# Replacements in a nanobody against a bacterial tRNA-binding protein

Target, a bacterial tRNA-binding protein: MAAQAPDPASPTPPPIAPVITIEDFARVSVRVGTVVDAQPFPEARKPAIRLWVDFGPPLGVRQSSAQLTVHYTPDRLIGRQVLAVVNLPPRRVAGFESQVLVLGLPDGNGDVVLLRPDFLVPNGGAMY

Starting nanobody, numbered sequentially along the chain: EVQLVESGGGLVQAGGSLRLSCVASGITILDDRIAWYRQPPGNERDWVATIQGDIALLADSVKGRFTVSRDNAKNTLYLQMNSLEPEDTATYYCWDDDHEIWGQGTLVTVSS

Folding the sequences together gives this model.
Amino acid sequence: MAAQAPDPASPTPPPIAPVITIEDFARVSVRVGTVVDAQPFPEARKPAIRLWVDFGPPLGVRQSSAQLTVHYTPDRLIGRQVLAVVNLPPRRVAGFESQVLVLGLPDGNGDVVLLRPDFLVPNGGAMY
Amino acid sequence: EVQLVESGGGLVQAGGSLRLSCVASGITILDDRIAWYRQPPGNERDWVATIQGDIALLADSVKGRFTVSRDNAKNTLYLQMNSLEPEDTATYYCWDDDHEIWGQGTLVTVSS
Repeated sequence: MAAQAPDPASPTPPPIAPVITIEDFARVSVRVGTVVDAQPFPEARKPAIRLWVDFGPPLGVRQSSAQLTVHYTPDRLIGRQVLAVVNLPPRRVAGFESQVLVLGLPDGNGDVVLLRPDFLVPNGGAMY
Repeated sequence: EVQLVESGGGLVQAGGSLRLSCVASGITILDDRIAWYRQPPGNERDWVATIQGDIALLADSVKGRFTVSRDNAKNTLYLQMNSLEPEDTATYYCWDDDHEIWGQGTLVTVSS
């Protein structure tokens, strides 16, 4: 009896965007911060977690909603460093203001895996 | 057997100091991302501090009063707590993020 075929891989990555300049890249502010609080978000239409992330001065603590419920729980997120885009307009999700875009990558099933520095770094550090 | 064991908790008056220890056995914590958390009575667990290599991060509520350090030869993590306040009353846990192991906790009670 043949072994069952493995599940298909993640969806094909999107096409590479048009060429940009280094100045274009520099306009996107990506910073590291530490999750200081996380709470369930049952009001969200898609399963999500609310995060409060400390980026250090001058940004301080910013909040975000992210679809992290497959691999993460609120208590396992607290104390973790994450990367986020900090200079996008806020969005409202079910009455919650999401101020920063916490960054992640899809795993083999398309579920979000968070980015963090390979080693602990000071909060507020800029990606380059 | 792999475990983390906290010690050094107890009763202390406000303004006092304690040093907590977290001793690892069955694993080496040399380069691991190790953290202190605390759970006040009747409340959720809060993050206190994380250390990896020479970098330490502390929660704003404890900056200037607490420091975290380790002794690699003793496979031990320390939390030095100074200028203690009643709000610091909690069970303190150490967590090894790389091995995903919690200690059993040590109770700190700060009286006014």

All structures here were modeled, so every effect on binding is a prediction rather than a measurement.

## Arginine 33 to tryptophan, isoleucine 51 to leucine, leucine 57 to isoleucine

This variant ranked far below the starting design and could not be placed reliably on the target. The binder's Arg33 had touched target Arg116 and hydrogen-bonded to the target backbone at Asp118. Losing that bond may have mattered, but the three replacements could not be separated.

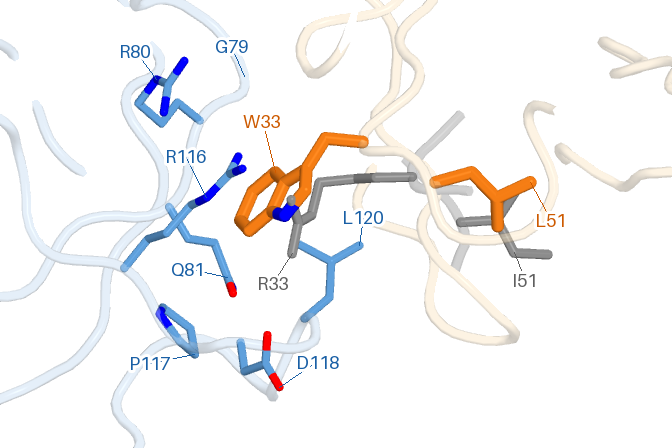
Arginine 33 to tryptophan and isoleucine 51 to leucine, with old side chains gray, new ones orange, and target residues, including Arg116, Asp118 and Leu120, blue. Throughout, dashed lines are the polar contacts of just the one model drawn; the text goes by what most predictions agree on, which may be fewer bonds.

## Isoleucine 55 to proline

Changing isoleucine 55 to proline was predicted to impair binding severely. The isoleucine, in CDR2, had rested against target Leu120 and Val121, and the variant had no dependable binding mode. Proline restricts the backbone and may have distorted the loop.

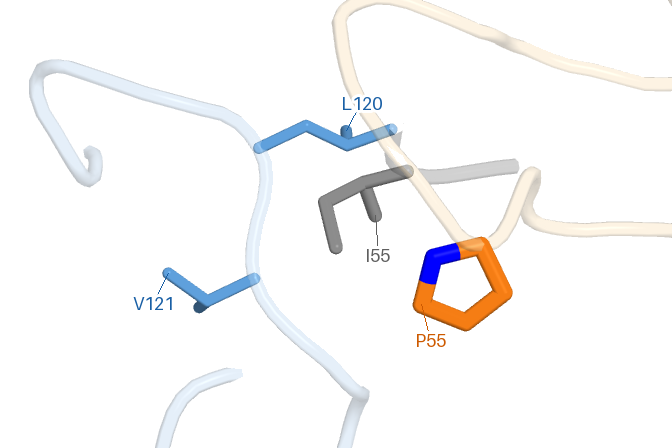
Isoleucine 55 to proline beside target Leu120 and Val121.

## Leucine 57 to isoleucine

On its own, leucine 57 to isoleucine left the ranking about the same and was not kept. Isoleucine still met target Leu120 but lost Gln81, while the binder's Tyr37 gained contact with target Gly79. Either hydrophobic shape seemed acceptable.

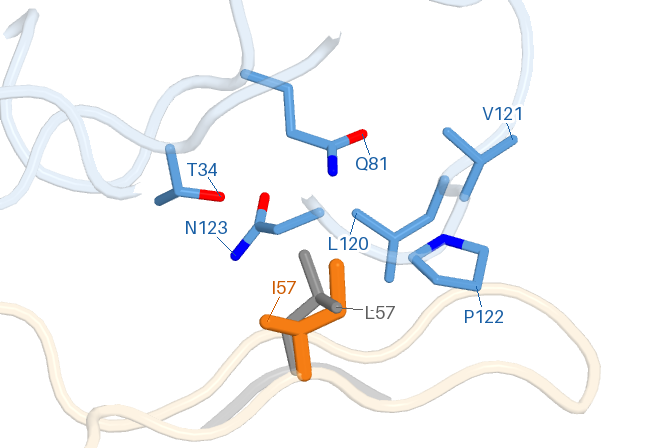
Leucine 57 to isoleucine near target Gln81 and Leu120.

## Arginine 33 to glutamine, aspartate 97 to glutamate, glutamate 100 to tryptophan

These replacements made a far poorer predicted binder, with no trustworthy placement. Originally, the binder's Asp97 formed a salt bridge with target Arg116, while its Glu100 only grazed target Arg76. Altering Arg33 and Asp97 together plausibly disrupted the polar contacts, though the new tryptophan could also have contributed.

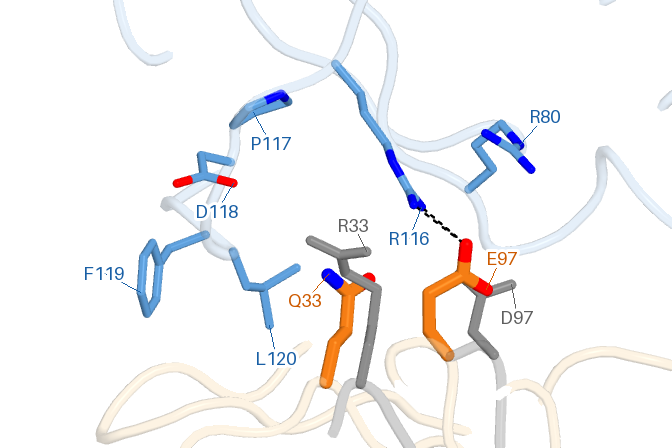
Arginine 33 to glutamine and aspartate 97 to glutamate near target Arg116 and Asp118.

## Isoleucine 55 to valine, alanine 56 to threonine

The pair was predicted to bind better and became the best design so far. Val55 preserved the contacts with target Leu120 and Val121, and the binder's Arg33 now also reached Leu120. Binder position 56 had no consistent contact before or after. The smaller valine may have let the surfaces settle together, but neither replacement was tested alone.

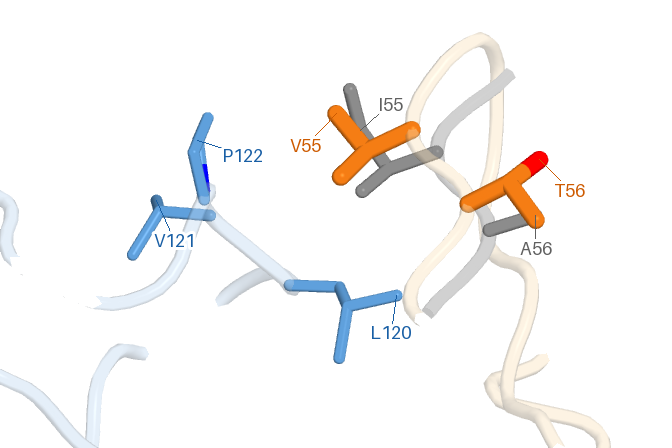
Isoleucine 55 to valine and alanine 56 to threonine, with target Leu120, Val121 and Pro122.

## Glycine 53 to arginine

Changing glycine 53 to arginine was predicted to improve binding and was carried forward. Glycine had made no lasting contact, whereas arginine lay against target Phe119, and the binder's Val55 gained contact with target Pro122. Arginine's long chain and flat guanidinium group suit an aromatic neighbor, which probably explained the gain.

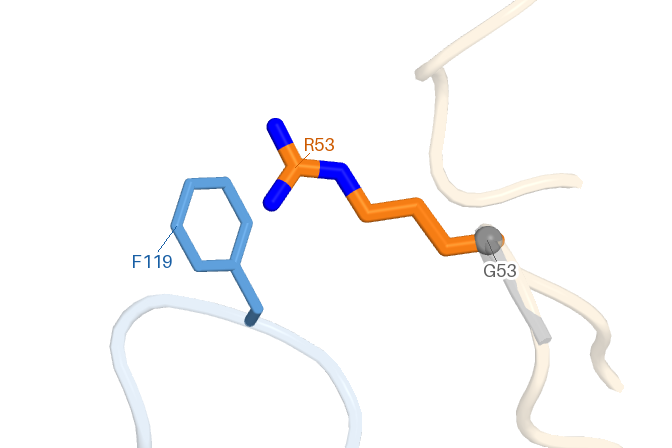
Glycine 53 to arginine beside target Phe119.

## Arginine 33 to isoleucine

The variant with arginine 33 changed to isoleucine ranked far lower than the best design so far and had no reliable bound arrangement. Despite the nearby positive charge of target Arg116, arginine had supplied a hydrogen bond to the Asp118 backbone and packing against Leu120. Isoleucine presumably lacked the necessary reach and hydrogen-bonding ability.

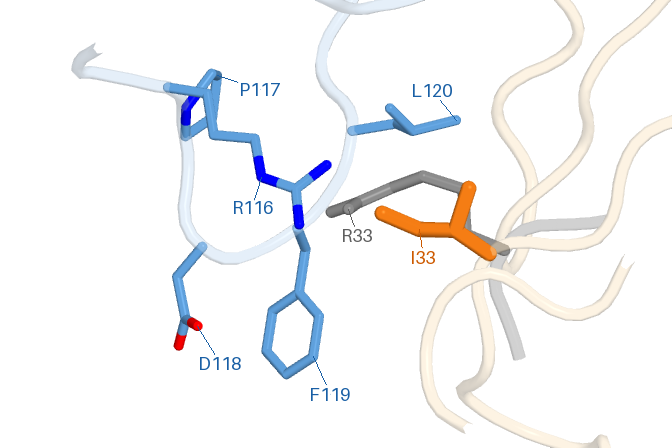
Arginine 33 to isoleucine near target Arg116, Asp118 and Leu120.

## Threonine 50 to serine, aspartate 54 to serine

Predicted binding was essentially unchanged by the two serines, and neither was retained at this step. The binder's Thr50 had pressed against target Leu120, while serine, lacking its methyl group, only brushed Gly79 and Leu120. Binder position 54 made no stable contact either way. The methyl group appeared dispensable.

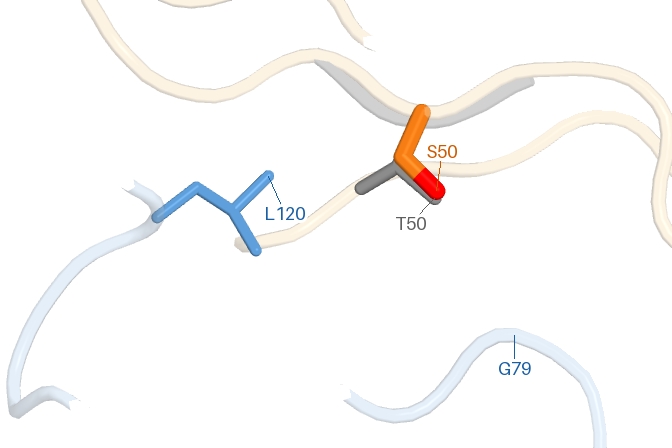
Threonine 50 to serine near target Gly79 and Leu120.

## Isoleucine 51 to valine

With isoleucine 51 changed to valine, the variant ranked about level and was set aside. Both side chains only skimmed target Leu120, so there was probably little packing to lose.

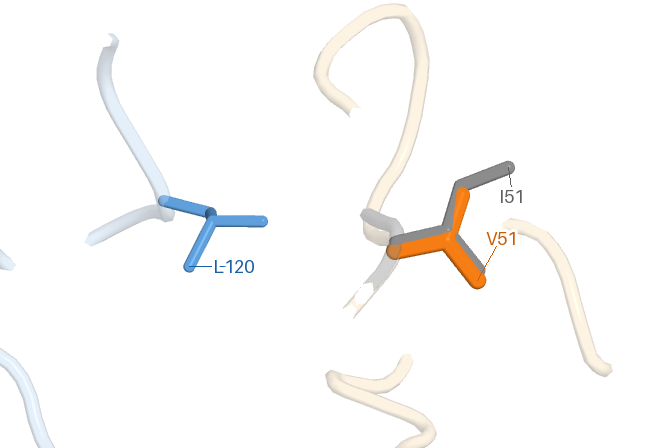
Isoleucine 51 to valine near target Leu120.

## Leucine 30 to serine

Leucine 30 to serine made no appreciable difference to predicted binding, and the best design so far stood. Neither residue at this CDR1 position engaged the target consistently, which fit its tolerance of a change in polarity.

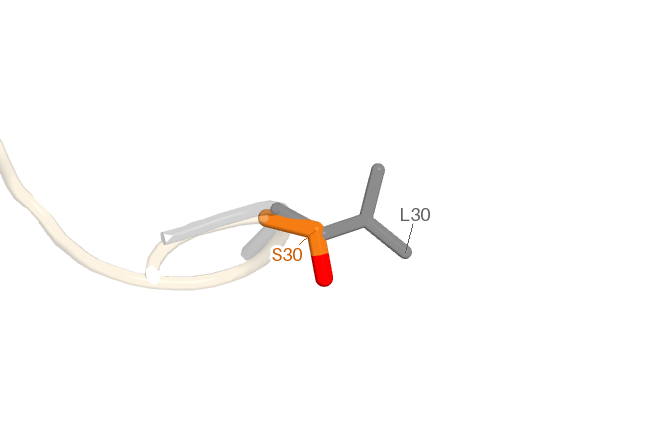
Leucine 30 to serine, with no target residue close enough to show.

## Isoleucine 51 to phenylalanine, aspartate 98 to threonine

This combination ranked about the same and was not adopted. Even an aromatic ring at binder position 51 made only glancing contact with target Leu120, and position 98 in CDR3 had no regular partner as either residue.

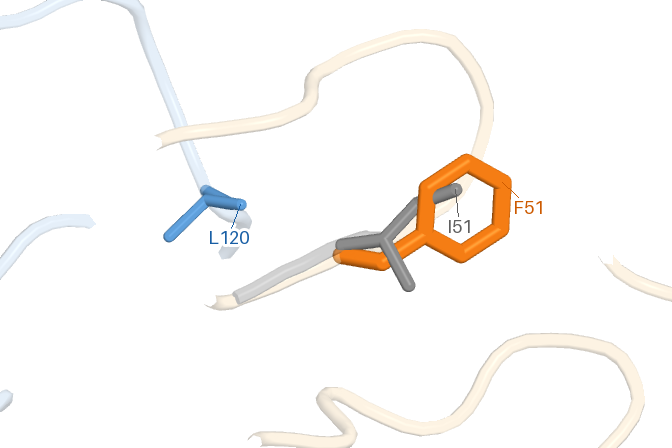
Isoleucine 51 to phenylalanine near target Leu120.

## Glutamine 52 to arginine

Glutamine 52 to arginine gave a much poorer predicted binder whose position on the target was uncertain. Glutamine had nestled against target Phe119 and Leu120 and hydrogen-bonded to the Leu120 backbone. Such bonds demand a particular distance and direction, which the longer, charged arginine probably could not match.

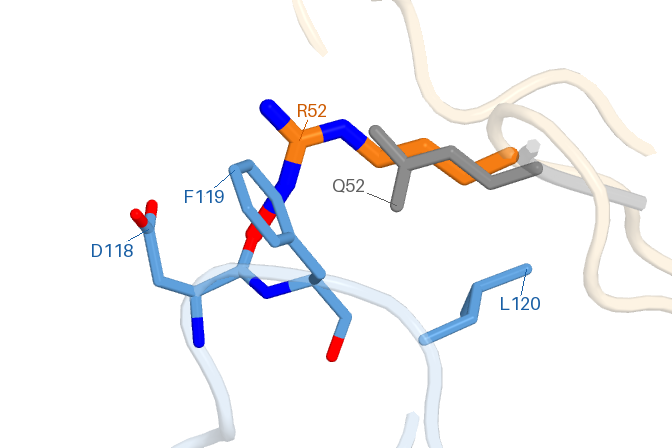
Glutamine 52 to arginine beside target Asp118, Phe119 and Leu120.

## Aspartate 31 to glycine, threonine 50 to serine, leucine 58 to tyrosine

The variant ranked alongside the best design so far and did not replace it. Ser50 again loosened the contact with target Leu120, and binder positions 31 and 58 held no persistent contacts. The binder's Arg33 lost its hydrogen bond to target Asp118, suggesting that this particular bond was not essential.

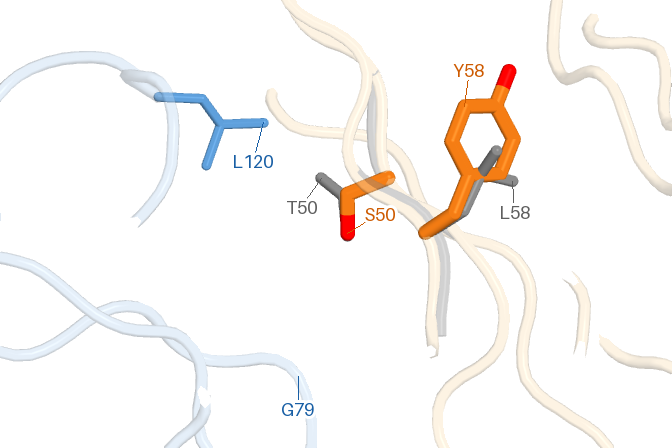
Threonine 50 to serine and leucine 58 to tyrosine, with target Gly79 and Leu120.

## Arginine 53 to serine

Changing arginine 53 to serine was predicted to impair binding. The contact with target Phe119 disappeared, although the binder's Arg33 gained a hydrogen bond to the target backbone at Pro117. Both serine and glycine fared worse than arginine, supporting the value of reaching Phe119.

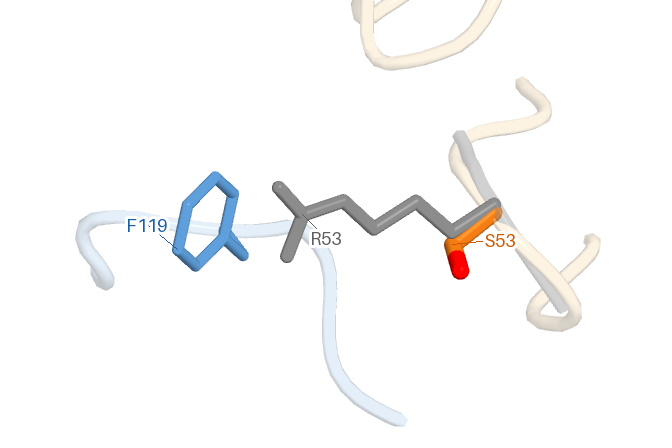
Arginine 53 to serine beside target Phe119.

## Leucine 30 to serine, threonine 50 to serine, leucine 58 to tyrosine

Together these gave a better predicted binder, and all three were carried forward. Ser50 lightly touched target Gly79 and Leu120, while binder positions 30 and 58 still lacked stable partners. Each replacement had appeared earlier in a variant that ranked about level, and the contacts did not explain this gain.

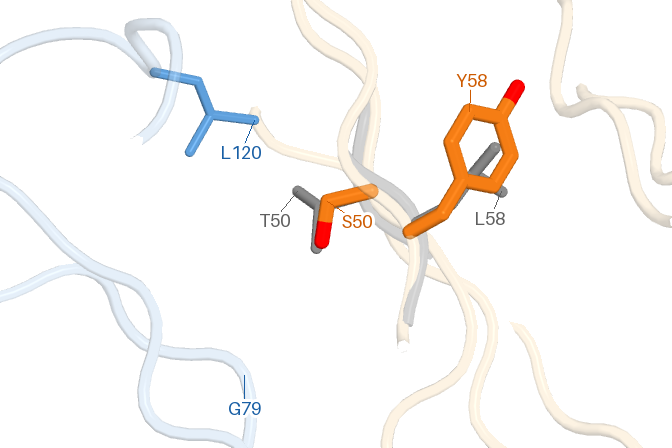
Threonine 50 to serine and leucine 58 to tyrosine, shown with target Gly79 and Leu120.

## Serine 50 to histidine

Serine 50 to histidine ranked far worse than the new best design so far. Histidine turned serine's faint contacts into packing against target Gly79 and Leu120 and added a hydrogen bond to the Gly79 backbone, so the contacts alone did not explain the drop. The ring may have crowded a space suited to serine or threonine.

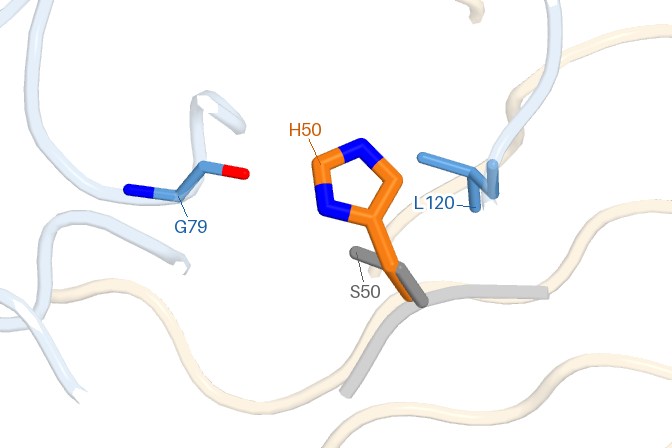
Serine 50 to histidine beside target Gly79 and Leu120.

## Glutamine 52 to tyrosine

With glutamine 52 changed to tyrosine, the nanobody was predicted to bind much worse, and no convincing complex emerged. An aromatic ring might seem a good partner for target Phe119, but tyrosine, like arginine, probably could not reproduce glutamine's fit and its bond to the Leu120 backbone.

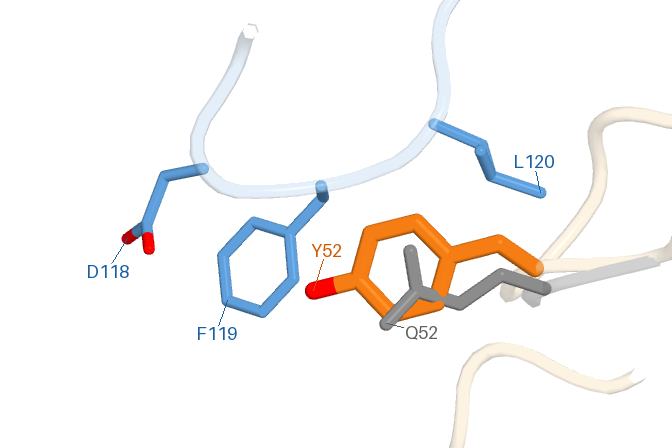
Glutamine 52 to tyrosine, laid onto the earlier design's pose, with target Asp118, Phe119 and Leu120.

## Arginine 33 to lysine, valine 55 to tyrosine, aspartate 97 to tryptophan

This variant ranked lower. Lys33 still touched target Leu120 but lacked the hydrogen bond that Arg33 now made to the target's Pro117 backbone. Trp97 exchanged the salt bridge with target Arg116 for contact with Arg80. Tyr55 added target Pro122, and the binder's Ser50 and Leu57 gained packing against target Leu120 and Asn123, respectively. The polar losses may have outweighed the extra packing, though no single replacement could be blamed.

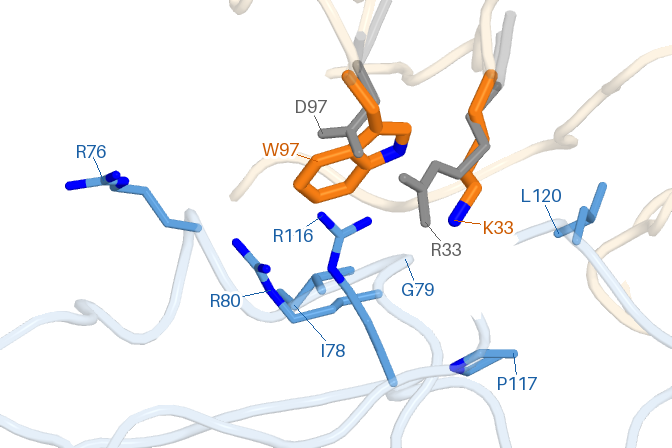
Arginine 33 to lysine and aspartate 97 to tryptophan near target Arg80, Arg116, Pro117 and Leu120.

## Glutamine 52 to alanine, leucine 57 to glutamine

The pair was predicted to impair binding greatly and left the binding mode unresolved. Alanine could not supply Gln52's side-chain hydrogen bonding, and glutamine put a polar group where Leu57 had met target Gln81 and Leu120. Either or both could have been responsible.

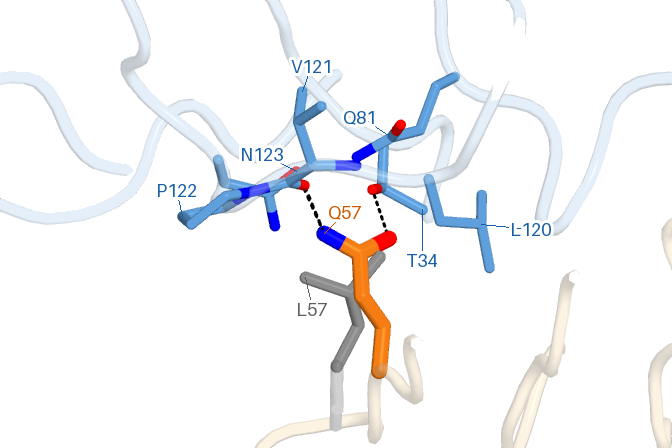
Leucine 57 to glutamine near target Gln81 and Leu120.

## The final design and what the target favored

The best design overall ranked far higher than the start. It combined leucine 30 to serine, threonine 50 to serine, glycine 53 to arginine, isoleucine 55 to valine, alanine 56 to threonine and leucine 58 to tyrosine, and its interface was predicted with confidence.

Final sequence: EVQLVESGGGLVQAGGSLRLSCVASGITISDDRIAWYRQPPGNERDWVASIQRDVTLYADSVKGRFTVSRDNAKNTLYLQMNSLEPEDTATYYCWDDDHEIWGQGTLVTVSS

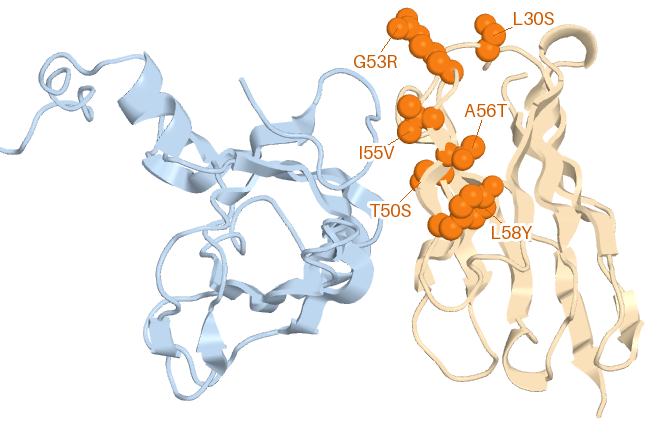
The final complex, with the target pale blue, the binder pale orange and side chains that differ from the start as orange spheres.

The predictions favored a binder that gripped the target from Arg116 to Val121, centered on Leu120. Two binder residues combined packing with hydrogen bonds to the target backbone: arginine at 33 and glutamine at 52. Every variant that replaced either ranked lower. Around them, the models preferred a long side chain at 53 to reach target Phe119, aliphatic residues at 55 and 57, and a small residue at 50.

The binder's Asp97 supplied a negative partner for target Arg116, though it was never replaced alone. Framework Tyr37 and Trp47 covered the target patch around Ile78, and their importance went untested. Binder positions 30 and 51 tolerated quite different side chains.

The predictions argued against proline at binder position 55, histidine at 50, and giving up well-placed polar groups for extra bulk, even where that bulk touched more of the target.